# Mutating a minibinder against vitamin D-binding protein

The target is the albumin domain of rat vitamin D-binding protein.

Target sequence: LERGRDYEKDKVCQELSTLGKDDFRSLSLILYSRKFPSSTFEQVSQLVKEVVSLTEECCAEGADPNCYDTRTSELSIKSCESDAPFPVHPGTSECCTKEGLERKLCMAALSHQPQEFPAYVEPTNDEICEAFRKDPKGFADQFLFEYSSNYGQAPLPLLVGYTKSYLSMVGSCCTSAKPTVCFLKERLQMKQ

Starting minibinder: VISHFLSLFKNPRKYLRFYFFFEVFFFFGAGALTDEEIDRIDQEEEDFLNSFTDEELEEMRRL

Modelled complex:
């Protein structure tokens, strides 16, 4: 039993060490947005912040041995409260009738409904670069949320790959001497 | 932050491993697991990671 409790914490601490904080955070944002597409950006961002915080604190040297179990149990309880900050999934209320491991597995098995890729009207390159320059980190997070929530049915490799390529293009082209030419070239390459 | 994100996603195996962890545990804690459950989860992780062909992995890198 003690081995079992340390197992999950040790796995997540290994993932944090392997990925680093920024990748851990960005992947969590993608996955939660994909899982809970009806949630607001603020709700998902707060959940991701809490998850990153508990992971860093509980993986730190000298952390309370019960840190991870305590913090994750608090999140589990909050996920079933009427004022919960995150899930707007139709299956959540059934999962909340369960307890312990069964509830956690139920929540993990929730899936978003299948949907066609929606028609998307992209902002202009000038609008993209204005938003990017104003707040590069916030722009990236907002994009990760919007794309993952709208296209959550896409295979995960496609989701991660496209979001990576798009943000690379924005970062390169918005700092280029000729952004319009940069965007034209990069968008053609992304269509291949 | 954007440049950091981009440099670390070149290895699909890294984010696939994190995805497996996310799907199994969902960050709500599983509680105490038996040795049999742990061995089963470790085998399922290995099977998941090995289920991708070299062609699929290369396609992921291009995306």
């Amino acid at each position: 039993l003690e081995r079992g409790r340390d197992y999950e914490k040790d796995k997540v601490c290994q993932e944090l060490s392997t990925l680093g904080k920024d990748d851990f955070r960005s992947l969590s944002l993608i996955l939660y947005s994909r899982k809970f597409p009806s949630s607001t950006f603020e709700q998902v961002s707060q959940l991701v912040k809490e998850v990153v915080s508990l992971t860093e604190e509980c993986c730190a040297e000298g952390a309370d041995p019960n840190c991870y179990d305590t913090r994750t149990s608090e999140l589990s309880i909050k996920s079933c409260e009427s004022d919960a900050p995150f899930p707007v999934h139709p299956g959540t209320s059934e999962c909340c009738t369960k307890e312990g491991l069964e509830r956690k597995l139920c929540m993990a098995a929730l899936s978003h409904q299948p949907q066609e890729f929606p028609a998307y009207v992209e902002p202009t390159n000038d609008e993209i670069c204005e938003a990017f320059r104003k707040d590069p980190k916030g722009f990236a997070d907002q994009f990760l949320f919007e794309y993952s929530s709208n296209y959550g049915q896409a295979p995960l490799p496609l989701l991660v790959g496209y979001t990576k390529s798009y943000l690379s293009m924005v970062g390169s082209c918005c700092t280029s001497a000729k952004p319009t030419v940069c965007f034209l070239k990069e968008r053609l390459q992304m269509k291949q | 932050v954007i440049s950091h994100f981009l440099s670390l996603f070149k290895n699909p195996r890294k984010y696939l491993r994190f995805y497996f962890f996310f799907e199994v545990f969902f960050f709500f804690g599983a509680g105490a697991l038996t040795d049999e459950e742990i061995d089963r989860i470790d085998q399922e992780e290995e099977d998941f990671l090995n289920s991708f062909t070299d062609e699929e992995l290369e396609e992921m890198r291009r995306l």

All structures and effects here are a model's predictions, and real binding may differ.

## Phenylalanine in place of Tyr15

This mutation in the binder's second helix has a neutral predicted effect, so the starting design remains the running best. Without its hydroxyl, the ring trades the target's Val160 for Leu156 and Pro157. Exchanging one nonpolar contact for another plausibly leaves little to choose between them.

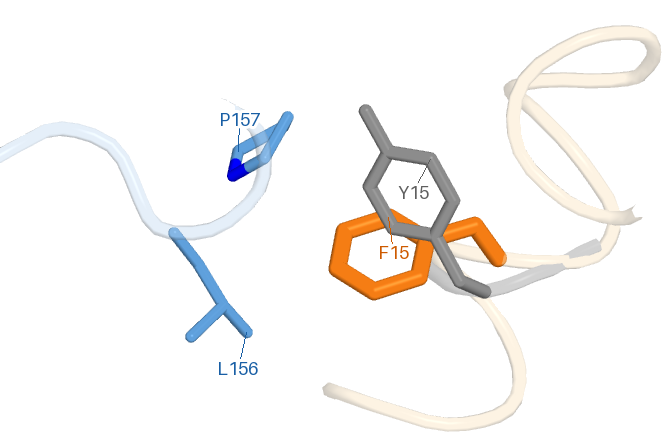
Phenylalanine (orange) in place of Tyr15 (gray, old binder overlaid on the new pose), with the target's Leu156 and Pro157 in blue. The close-ups each come from a single predicted structure, whose polar contacts are dashed; the discussion ignores those that don't recur across predictions.

## Methionine in place of Phe28

With methionine in the loop after the binder's second helix, the predicted effect is positive, making this the running best. Phenylalanine lies against the target's Ser76 and Ser79, with a backbone hydrogen bond to Lys104. Methionine keeps Ser76 and rests against Lys104 instead. Its flexible chain may fit this surface better than a rigid ring.

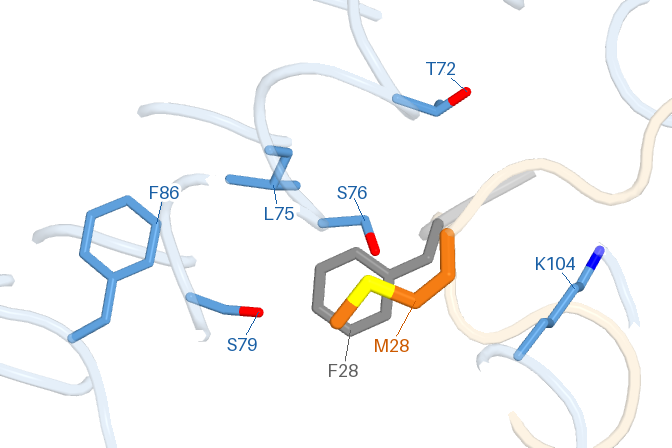
Methionine in place of Phe28, near the target's Ser76, Ser79 and Lys104.

## Tryptophan in place of Phe21, alanine in place of Asp42

The predicted effect of this pair is strongly negative, and neither is kept. In the running best, Phe21 touches the target's Lys11, while Asp42, on the binder's third helix, forms a salt bridge with that lysine and a hydrogen bond to the target's Tyr7. The candidate cannot be placed reliably. Alanine can make neither polar link, but tryptophan's bulk could also be responsible.

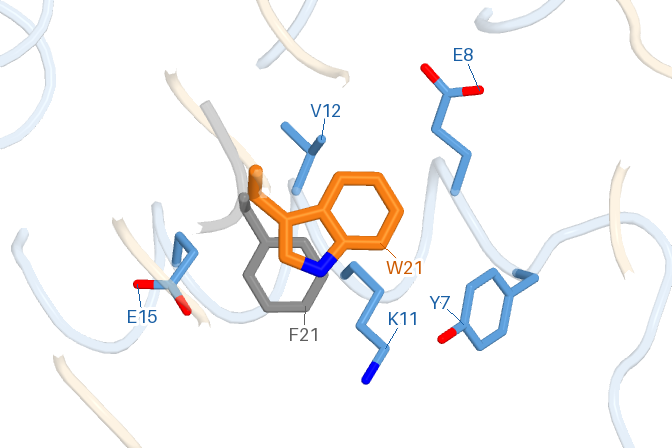
Tryptophan in place of Phe21, with the target's Glu8, Lys11 and Val12.

## Leucine in place of Phe22, asparagine in place of Asp42

Together these have a strongly negative predicted effect and are dropped. The binder's Phe22 normally sits against the target's Leu31, Tyr32 and Lys35, but the model finds no convincing arrangement for the candidate. Leucine offers less surface than the ring, and asparagine lacks the charge for a salt bridge. Either loss could matter.

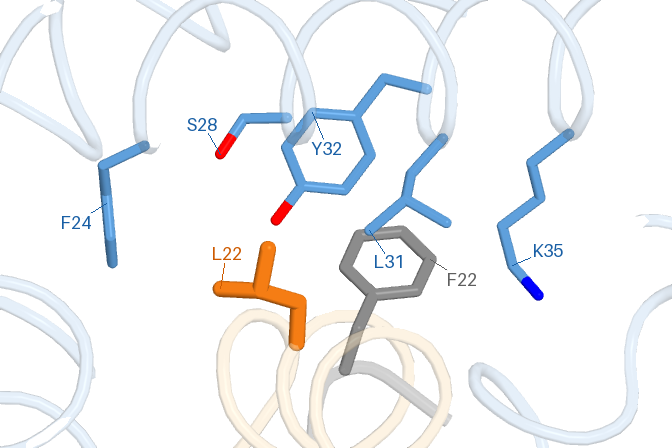
Leucine in place of Phe22, with the target's Leu31, Tyr32 and Lys35.

## Phenylalanine in place of both Leu6 and Met28

Here the predicted effect is negative, and the running best stands. On the binder's first helix, position 6 gives up the target's Lys164 and only grazes Asp23. The restored Phe28 meets the target's Ser76 and Met107. Undoing the earlier methionine gain probably contributes, though the ring at position 6 may cost something too.

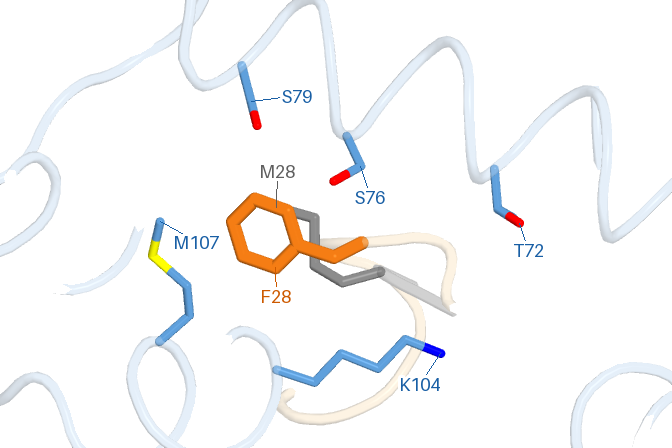
Phenylalanine in place of Met28, near the target's Ser76, Lys104 and Met107.

## Histidine in place of Phe5

The predicted effect of this first-helix mutation is neutral, so Phe5 stays. Phenylalanine contacts the target's Ser26, Leu144 and Leu167, whereas the more polar histidine merely brushes Asp22. The contacts do not explain why that loss is tolerated.

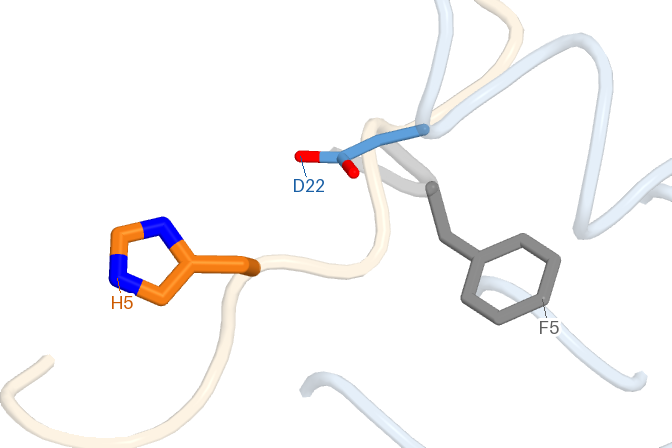
Histidine in place of Phe5 beside the target's Asp22, with the old binder overlaid on the new pose.

## Arginine in place of Ile2, valine in place of Asp42

This candidate is discarded for a strongly negative predicted effect. The binder's Ile2 lies against the target's Phe132 and Leu167, a greasy patch that seems ill suited to arginine, and valine cannot reproduce Asp42's polar bonds. Every candidate lacking Asp42 has failed to dock convincingly, this one included, although each carries a second mutation.

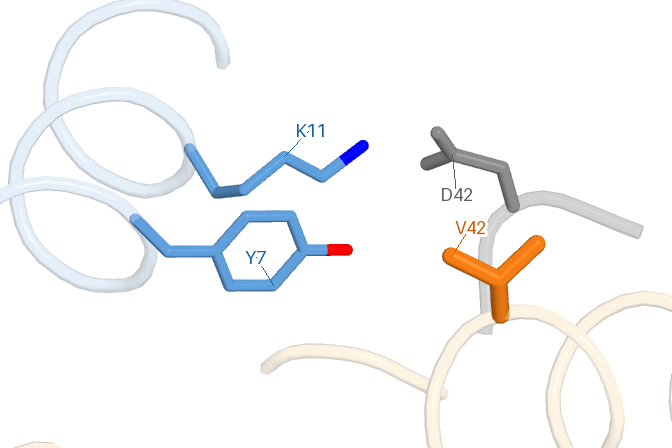
Valine in place of Asp42, with the target's Tyr7 and Lys11.

## Glutamate in place of Ser3, isoleucine in place of Ala30, glycine in place of Ala32

The predicted effect is positive, and all three join the running best. In the binder's loop, Ile30 keeps alanine's backbone hydrogen bond to the target's Glu8 and also reaches Leu105. Binder position 3 still has no lasting contact, and position 32 still skims the target's Gly4 and Arg5. The added hydrophobic contact is a plausible cause, but it is not isolated, and the binder's Arg17 also gains a salt bridge to the target's Glu15.

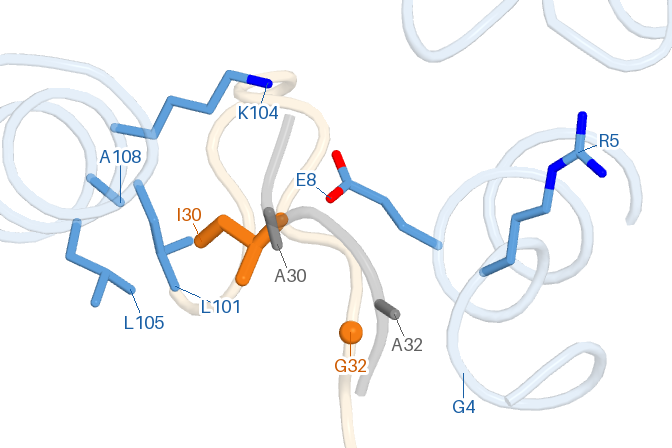
Isoleucine in place of Ala30 and glycine in place of Ala32, near the target's Gly4, Arg5, Glu8 and Leu105.

## Phenylalanine in place of both Leu8 and Met60

Adding these rings is neutral in predicted effect, and neither is carried forward. The binder's Phe8 extends a loop contact with the target's Asp23 to Leu27 and Val160, while Phe60, on the fourth helix, meets the target's Pro157 as methionine does. Losses elsewhere, including the binder's Arg17 salt bridge, may offset the extra packing.

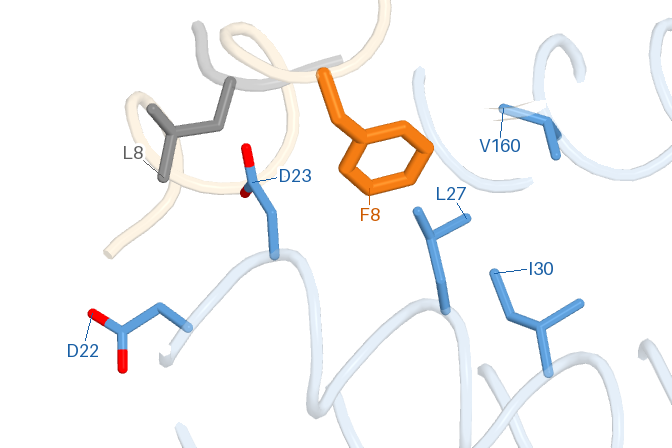
Phenylalanine in place of Leu8, near the target's Asp23, Leu27 and Val160.

## Leucine in place of Phe27, methionine in place of Ile30

For these loop mutations the predicted effect is strongly negative, leaving the running best unchanged. Phe27 spans the target's Val12, Phe24 and Val51, but leucine reaches only Val51. Met30 loses both the hydrogen bond to the target's Glu8 and the contact with Leu105. Both replacements are hydrophobic, which suggests that shape matters here as well.

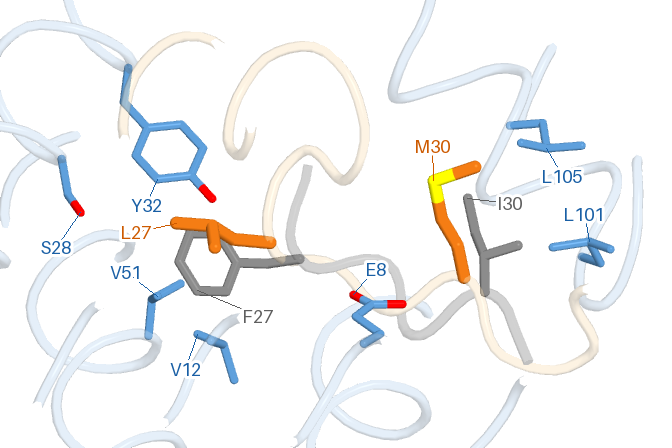
Leucine in place of Phe27 and methionine in place of Ile30, with the target's Glu8, Val12, Val51 and Leu105.

## Tyrosine in place of Leu6, aspartate in place of Arg61

A negative predicted effect rules out this pair. Tyrosine retains leucine's contact with the target's Ser168, adds a hydrogen bond to it and reaches Lys164. On the binder's fourth helix, aspartate loses arginine's faint touch on that lysine. Farther away, the binder's Phe21 loses the target's Glu8 and Val12, so local gains may come at the expense of the wider fit.

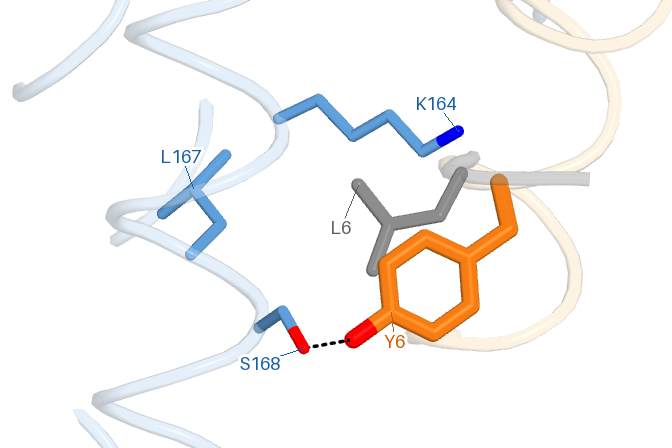
Tyrosine in place of Leu6, near the target's Lys164, Leu167 and Ser168.

## Isoleucine in place of Phe5, glycine in place of Ile30, leucine in place of Met60

The combined predicted effect is negative, and none is kept. Ile5 holds the target's Leu167 but loses Leu144, while Leu60 preserves the contact with the target's Pro157. Gly30 exchanges the target's Glu8 and Leu105 for a backbone hydrogen bond with Leu101. Glycine may loosen the loop, though its share of the loss is unknown.

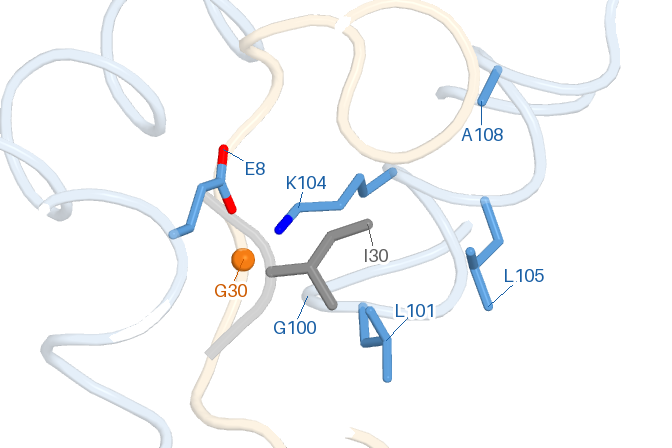
Glycine in place of Ile30, with the target's Glu8, Leu101 and Leu105.

## Tryptophan in place of Tyr15, serine in place of Tyr19

This second-helix pair has a positive predicted effect and gives a new running best. Trp15 keeps the target's Leu156, Pro157 and Val160 but drops Leu27. Ser19 keeps the target's Leu31 and releases Leu156. The two positions are a helical turn apart, so the small serine may make room for the broad tryptophan, but neither is tested alone.

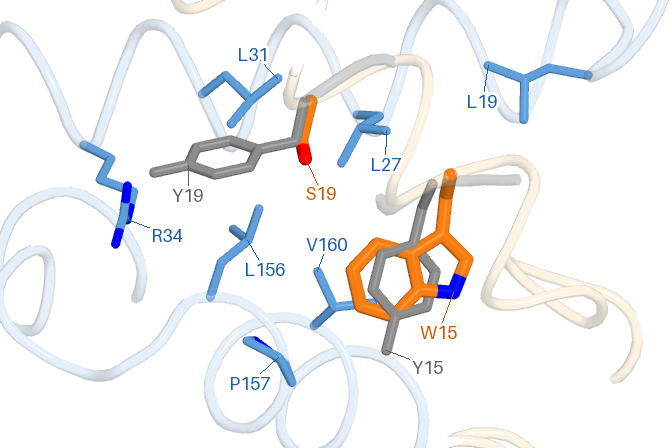
Tryptophan in place of Tyr15 and serine in place of Tyr19, near the target's Leu31, Leu156, Pro157 and Val160.

## Valine in place of both Ser19 and Phe26

With these valines the predicted effect is strongly negative, and the running best holds. Val19 regains the target's Leu156. In the binder's loop, however, Phe26 covers the target's Tyr32, Lys35, Phe36, Met107 and Ala108, and valine retains only Ala108. Uncovering that patch is the likelier cause, although valine is also a poor helix former for position 19.

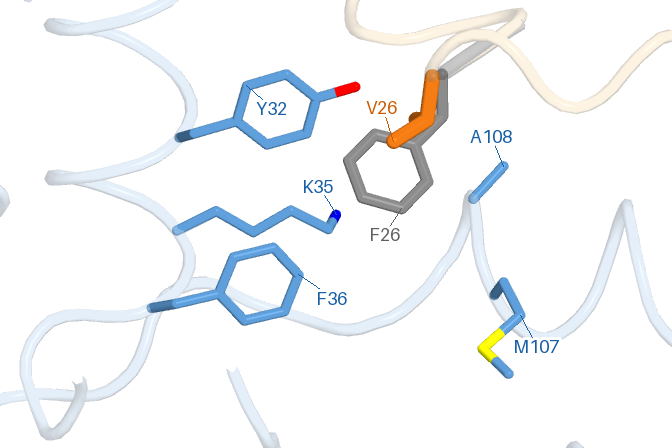
Valine in place of Phe26, with the target's Tyr32, Lys35, Phe36, Met107 and Ala108.

## Arginine in place of Phe5, serine in place of Phe22, isoleucine in place of Phe25

The predicted effect is strongly negative, so the candidate is set aside. In the running best, Phe5 meets the target's Phe132, Ala140 and Leu167, Phe22 its Leu31, Tyr32 and Lys35, and Phe25 its Tyr7 and Glu8. No trustworthy complex emerges without these rings, perhaps because so much nonpolar surface disappears at once.

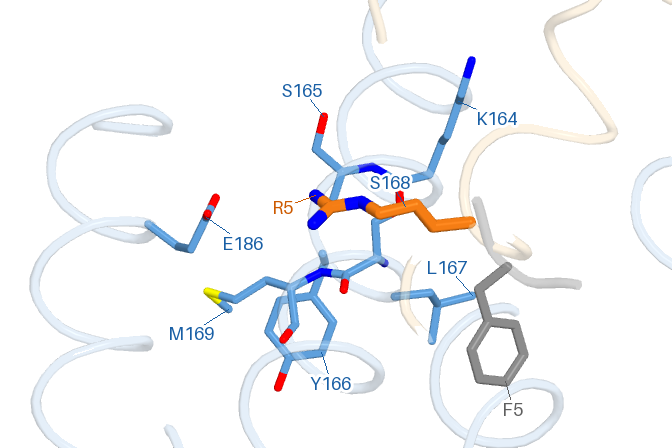
Arginine in place of Phe5, overlaid on the earlier design's pose, with the target's Lys164, Leu167 and Ser168.

## Glutamine in place of Val1, alanine in place of Leu63

Changing the binder's two ends has a positive predicted effect, and both mutations are kept. Position 1 moves from the target's Phe132 to Pro136, while position 63 stays against the target's Gly161. These modest shifts offer no clear reason for the gain.

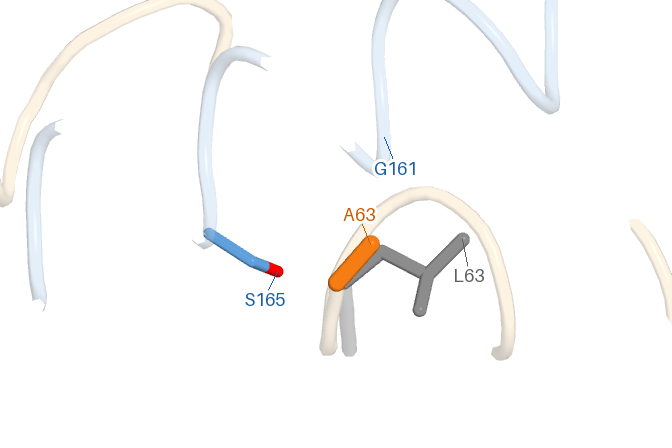
Alanine in place of Leu63, near the target's Gly161 and Ser165.

## What this target wants from a binder

That last candidate is the overall best, with a confidently modelled interface and a strongly positive predicted effect relative to the start. It carries Gln1, Glu3, Trp15, Ser19, Met28, Ile30, Gly32 and Ala63.

Final sequence: QIEHFLSLFKNPRKWLRFSFFFEVFFFMGIGGLTDEEIDRIDQEEEDFLNSFTDEELEEMRRA

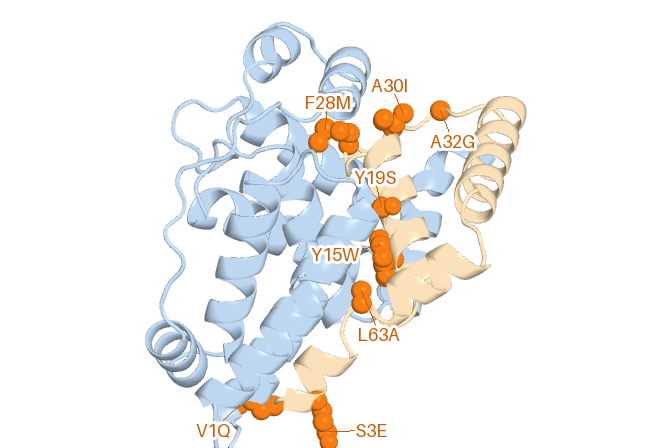
The final complex, with the target pale blue, the binder pale orange and side chains that differ from the start as orange spheres.

The predictions favor an aromatic core along the binder's second helix and the following loop, where Phe18, Phe21, Phe22, Phe25, Phe26 and Phe27 cover the target's helices. Around it, they favor flexible methionine at binder position 28, the only gain traced to a single mutation. Branched, hydrophobic isoleucine at 30 and a large ring at 15 paired with a small residue at 19 are supported as parts of combinations.

They also favor keeping an acid at binder position 42, facing the target's Tyr7 and Lys11. Binder positions 5, 8 and 60 appear more forgiving. The changes to avoid, all inferred from combined mutations, are removing Asp42's charge, shrinking the rings at 22, 26 or 27, putting an aromatic residue at 6, and using methionine or glycine at 30.